Target, an SCO family protein from an unclassified Nitrosomonas: MFAKLGVILTALMAATVWAQLPENSKIREKVSNAHQIHLALPNIIVVDSQNHNHRLSGLLQGQIAIVNFVFTSCTTICPVLSATMQAVEKQLQDQLGKDVILISISVDPSRDTPDKLRTYAERLGAGQHWYWLTGKPSEISQLLKAFGIPSGRPEDHPPIILAGNVDADNWLRWVGIPSPETLIEAIDVLAKDNL

Starting design, an 82-residue minibinder: MDYEEYFEVDIFKIGNFFIITLRRDENKAQFVVVYDENGKIKKVFLFLITKDGDFYFKELDSKAKNLEELLEDAAELLLELR

All structures and binding effects here were computed rather than measured, and may be mistaken.

The first candidate was F18->V + E72->M. Binder F18, on strand 2, lay against target L12, while E72, on the helix, had no steady partner. This variant was predicted to engage the target about as strongly as the starting design, which remained the working design. V18 only grazed target W18 and M72 target L9, while binder D10 picked up target R28 and binder V32 met target I77 and V80. The ring at position 18 seemed dispensable.

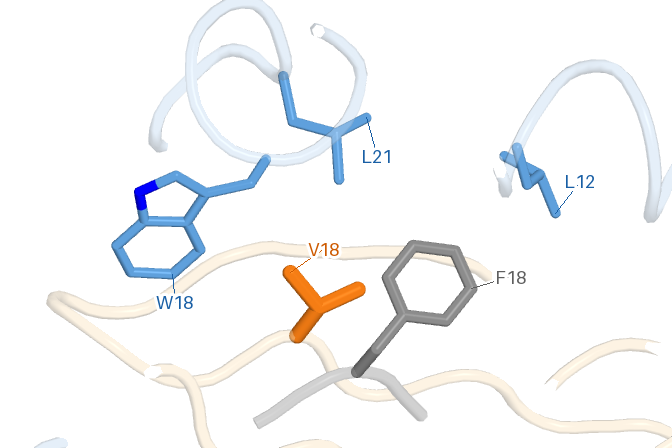
F18->V near target L12, W18 and L21, with the old side chain gray, the new one orange and target residues blue. These views use one predicted model apiece and draw its polar contacts as dashes; the discussion ignores those that don't recur across predictions.

In F12->Y + Q30->F, binder F12 on strand 1 had covered target I177, P178, S179 and P180, and Q30 on strand 3 had touched I177 and hydrogen-bonded to its backbone. Predicted binding vs. the working design: far weaker. Y12 bonded to that backbone but packed only against S179, and F30 lay on target G176 and I177 without a hydrogen bond. Uncovering the prolines or losing the glutamine's bond could each have been costly.

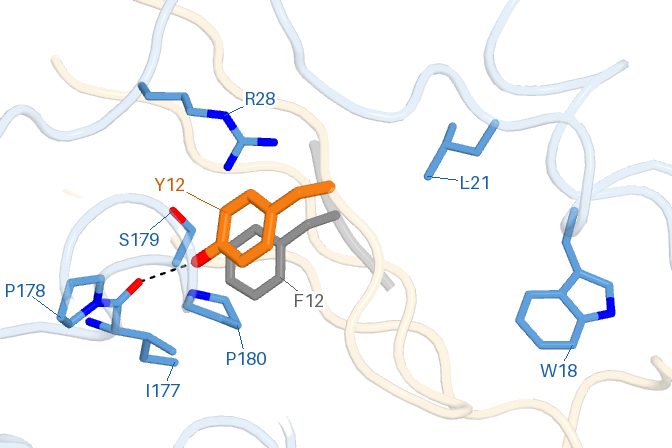
F12->Y with target I177, P178, S179 and P180.

E68->D + L71->Q altered the binder's helix, where E68 had brushed target L9 and L71 had no regular contact. Modelled binding deteriorated. The binder shifted, Q71 skimmed target L5 and I8, and binder D2 lost its salt bridge to target K4. A polar residue at 71 may have disturbed the binder's own packing.

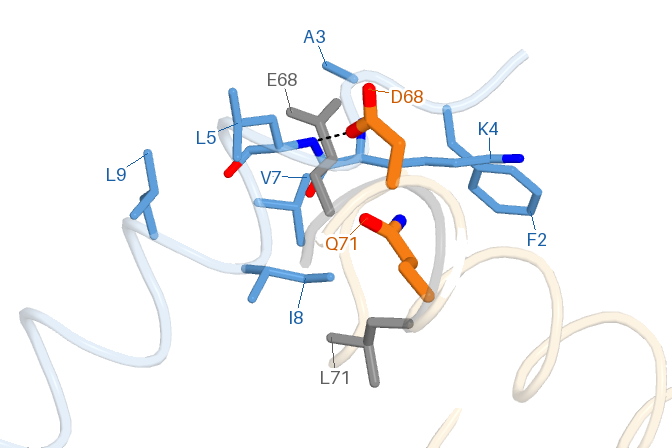
E68->D + L71->Q near target L5, I8 and L9.

Next came Y35->W + E72->I. Binder Y35, on strand 3, had lightly touched target L12, and E72 had been unengaged. The variant was predicted to engage the target less strongly than the working design did. W35 reached target W18 and I72 target L9, but the pose moved and the salt bridge to target K4 broke. Added hydrophobic contact apparently did not ensure a better fit.

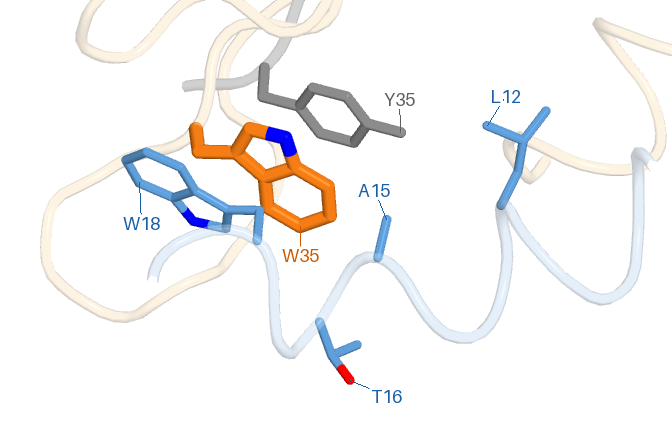
Y35->W among target L12, A15, T16 and W18.

F12->V + F18->S replaced the binder rings that had rested on target I177 through P180 and on target L12, respectively. Computed binding vs. the working design: weaker. The binder adopted a different pose, with V12 touching only target S179 and S18 holding no contact. Since valine had been tolerated at 18, losing F12 was the likelier cause, though serine could have contributed.

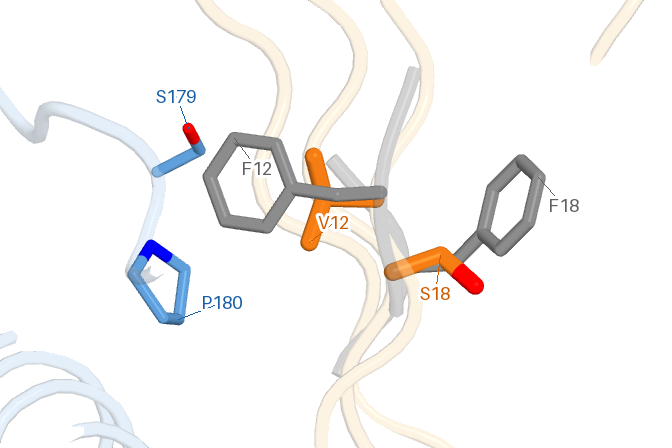
F12->V + F18->S with target S179 and P180, the old binder overlaid on the new pose.

Y3->D + F55->Y paired a binder loop residue lacking steady contact with F55 on strand 5, which had sat on target H157, P158 and P159. Predicted binding declined. In a shifted pose, Y55 kept P158 and hydrogen-bonded to the backbone of target D156, while contacts with target K4 and L12 disappeared. Tyrosine's hydroxyl seemed to trade packing for a polar bond, but either mutation could have caused the decline.

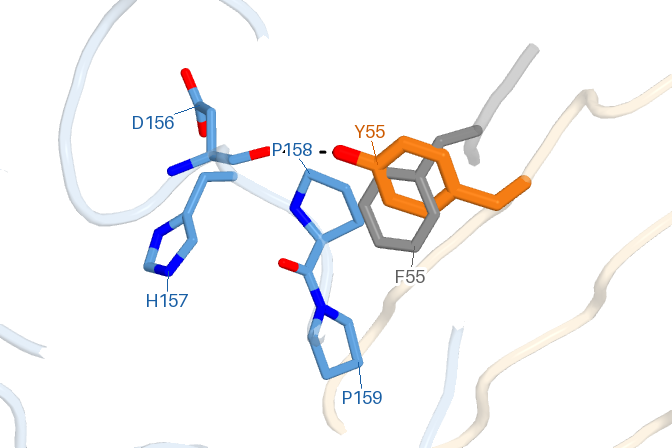
F55->Y beside target D156, H157, P158 and P159.

E8->V + D10->G changed binder strand 1, where E8 had no stable partner and D10 had grazed target I27. This variant was expected to bind less strongly than the working design. V8 and G10 made no new contacts, and the binder shifted, losing contacts with target K4, L12 and W18. Glycine, being flexible, may have loosened the strand that carried F12.

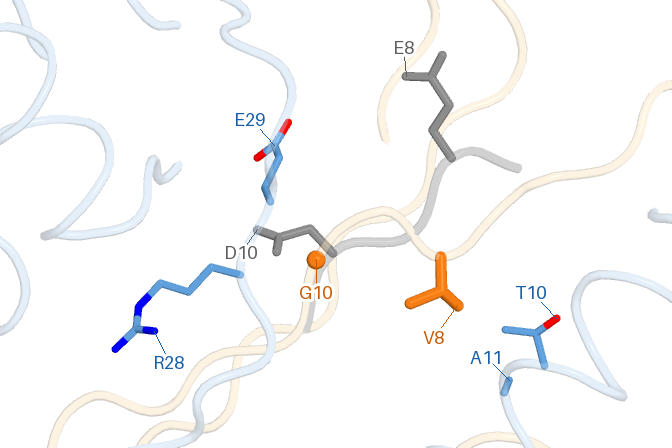
E8->V + D10->G near target R28 and E29, the old binder overlaid on the new pose.

F55->Y + E72->N combined the binder ring over target H157 through P159 with a helix position that made no lasting contact. Predicted binding vs. the working design: about equivalent. Y55 again bonded to target D156 and touched P158, while binder Y3 gained target L9. This cast suspicion on Y3->D in the earlier pairing, although E72->N might have compensated here.

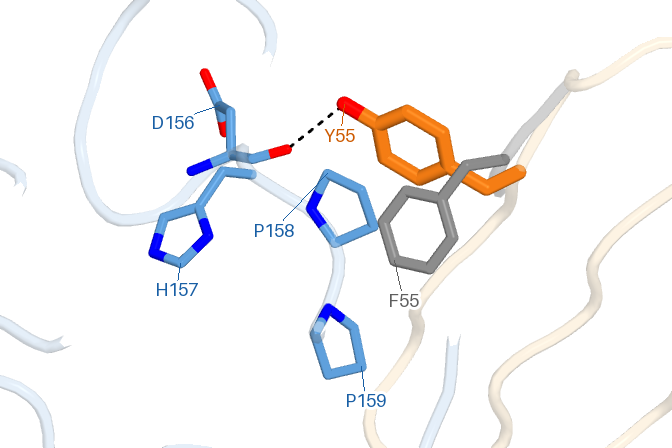
F55->Y against the target loop from D156 to P159.

I11->S + I14->V shortened side chains on binder strand 1. I11 had skimmed target L21, and I14 had leaned on target A83, T84 and P180. Modelled binding improved, and this candidate became the working design. S11 brushed target S25 and V14 kept A83 and P180, while the shifted binder lost contacts with target K4 and T76. A smaller residue at 14 may have seated the sheet better, but the contacts did not explain the gain, and neither mutation was tested alone.

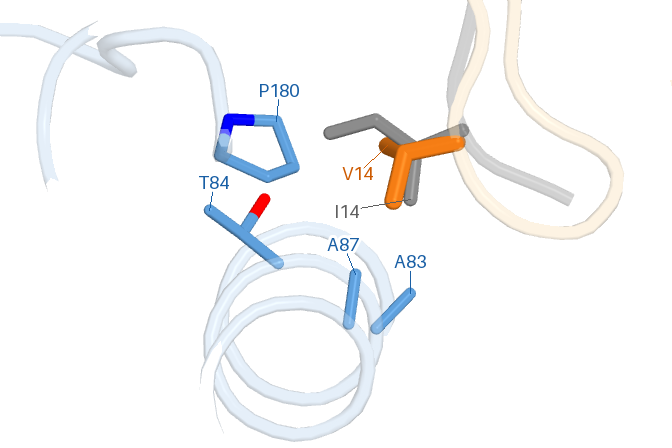
I14->V with target A83, T84, A87 and P180, the old binder overlaid on the new pose.

E4->R + R23->Y followed. Binder E4, in a loop, had no steady contact, and R23, on strand 2, had just reached target N33. The variant was predicted to engage the target less strongly than the new working design did. R4 lay against target Q20 and L21, Y23 found no partner, and binder F55 slipped off target P159. The shift may have cost more than a new salt bridge between binder K28 and target E29 returned.

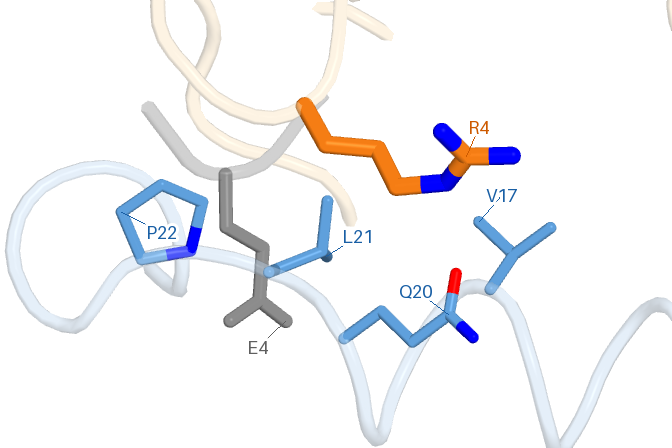
E4->R near target Q20, L21 and P22, the old binder overlaid on the new pose.

Before F55->Y + L71->Q, binder F55 spanned target D156 through P159, and L71 had no consistent target contact. Computed binding vs. the working design: weaker. Y55 made its usual contacts with D156 and P158 as the pose moved. Both candidates carrying L71->Q had lost ground, suggesting that the leucine supported the binder's fold.

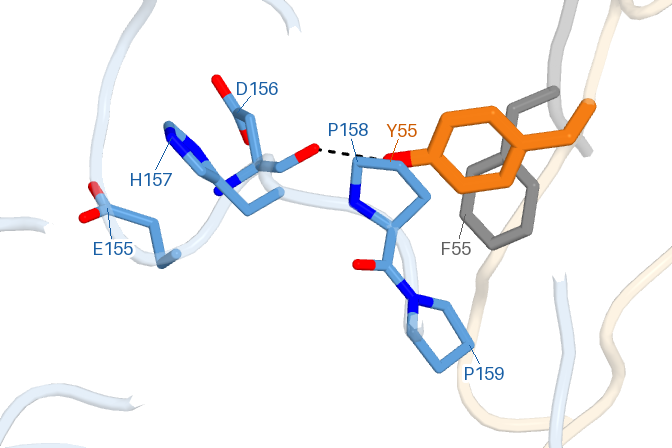
F55->Y alongside target E155 through P159.

F55->Y + E76->K joined the same change over target D156 through P159 to a charge reversal at an unengaged position on the binder's helix. Predicted binding remained comparable, and the working design was kept. Y55 bonded to the D156 backbone and rested on P158, K76 stayed free, and binder K28 paired with target E29. Tyrosine's hydrogen bond appeared at best to offset its reduced packing.

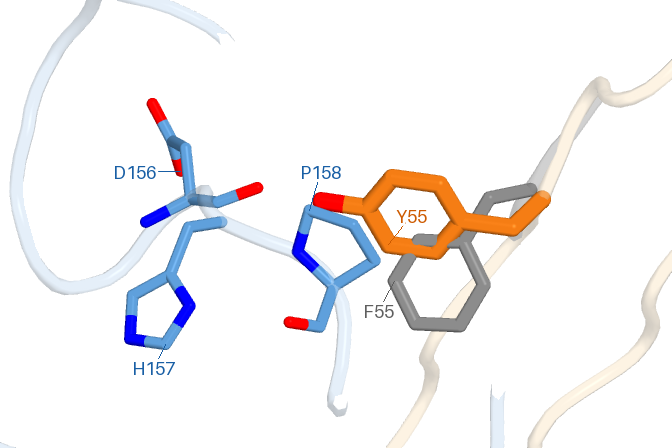
F55->Y with target D156, H157 and P158, the old binder overlaid on the new pose.

E4->Q + E76->L removed acidic binder residues, neither of which had held a target contact. The variant was expected to bind about as strongly as the working design and was not carried forward. Q4 met target Q20 and L21, while L76 found no partner. Arginine had reached the same patch without benefit, so that contact probably added little.

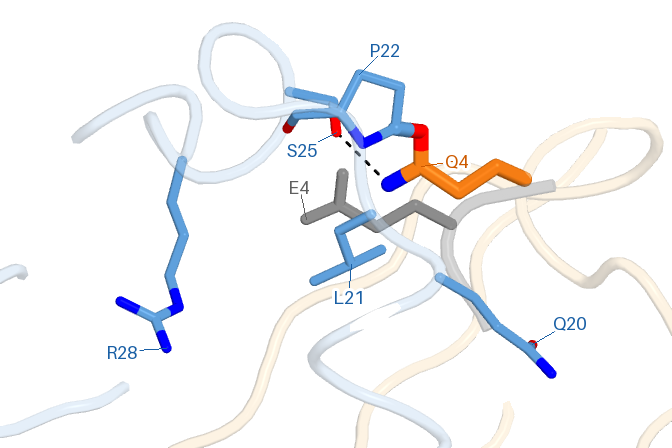
E4->Q near target Q20, L21, P22 and S25.

In V9->M + R23->N, binder V9 on strand 1 had faintly touched target S25, and R23 target N33. Modelled binding vs. the working design: roughly equivalent, so neither mutation was kept. Neither new side chain made steady contact, implying that those glancing touches mattered little.

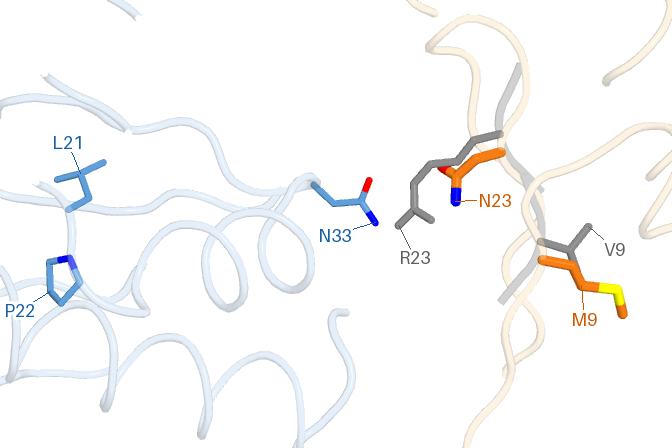
V9->M + R23->N with target L21, P22 and N33.

K28->Q + F47->M changed binder strands 3 and 4. K28 had hydrogen-bonded to the backbone of target V175, and F47 had pressed against target I77 and I177. Predicted binding improved, making this the working design. Q28 kept the bond, and M47 held both isoleucines while adding target P159. As the pose shifted, binder V14, Q30 and F57 gained target T84, G176 and I77, respectively. Flexible methionine may have fitted this hydrophobic patch better than a rigid ring, though removing the charge at 28 could also have helped.

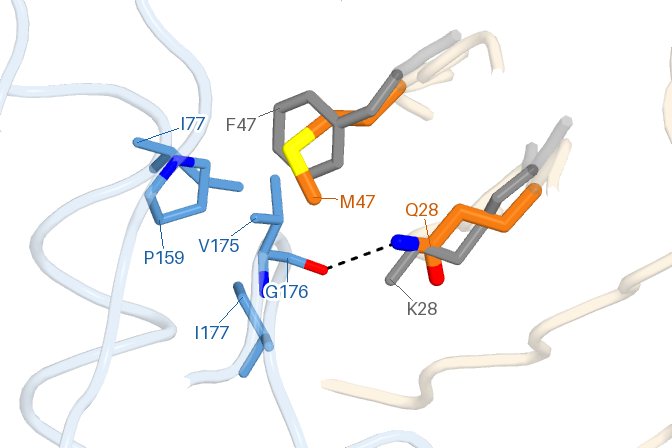
K28->Q + F47->M with target I77, P159, V175, G176 and I177.

The best design overall carried I11->S + I14->V + K28->Q + F47->M, had a confidently modelled interface, and was predicted to bind better than the start: MDYEEYFEVDSFKVGNFFIITLRRDENQAQFVVVYDENGKIKKVFLMLITKDGDFYFKELDSKAKNLEELLEDAAELLLELR

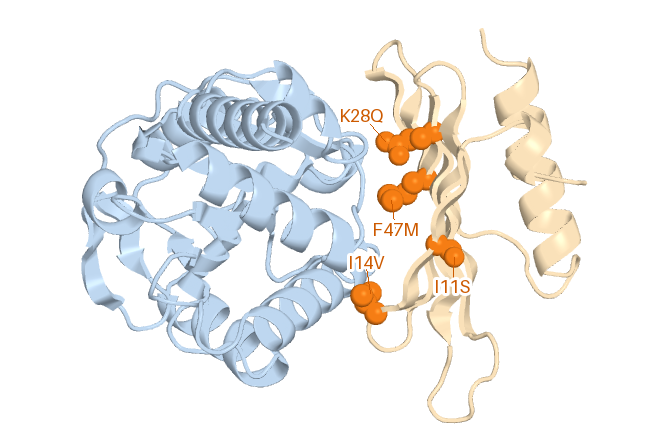
The whole final complex, with the target pale blue, the binder pale orange and side chains that differ from the start as orange spheres.

The predictions favored a sheet presenting hydrophobic side chains to the target's proline-containing loops and nearby helix. Phenylalanine suited binder position 12 over target I177 through P180, position 17 over target P79, V80 and A83, position 55 over target D156 through P158, and position 57 over target T76 and I77. Aliphatic binder residues filled in, with I19 on target V80 and I49 on target P158 and V175, although positions 17, 19, 49 and 57 were never varied. A small branched valine at 14 and a flexible methionine at 47 were favored, each only as part of a pair. Binder Q28 and Q30 supplied hydrogen bonds to the target backbone at V175 and I177, and binder E8 and R23 bonded to target N33.

The predictions disfavored pairs that replaced binder F12, most of all together with Q30, and pairs that put glycine at 10, glutamine at 71 or tryptophan at 35. Tyrosine at 55 offered no computed advantage, nor did extra contacts with the target's N-terminal stretch.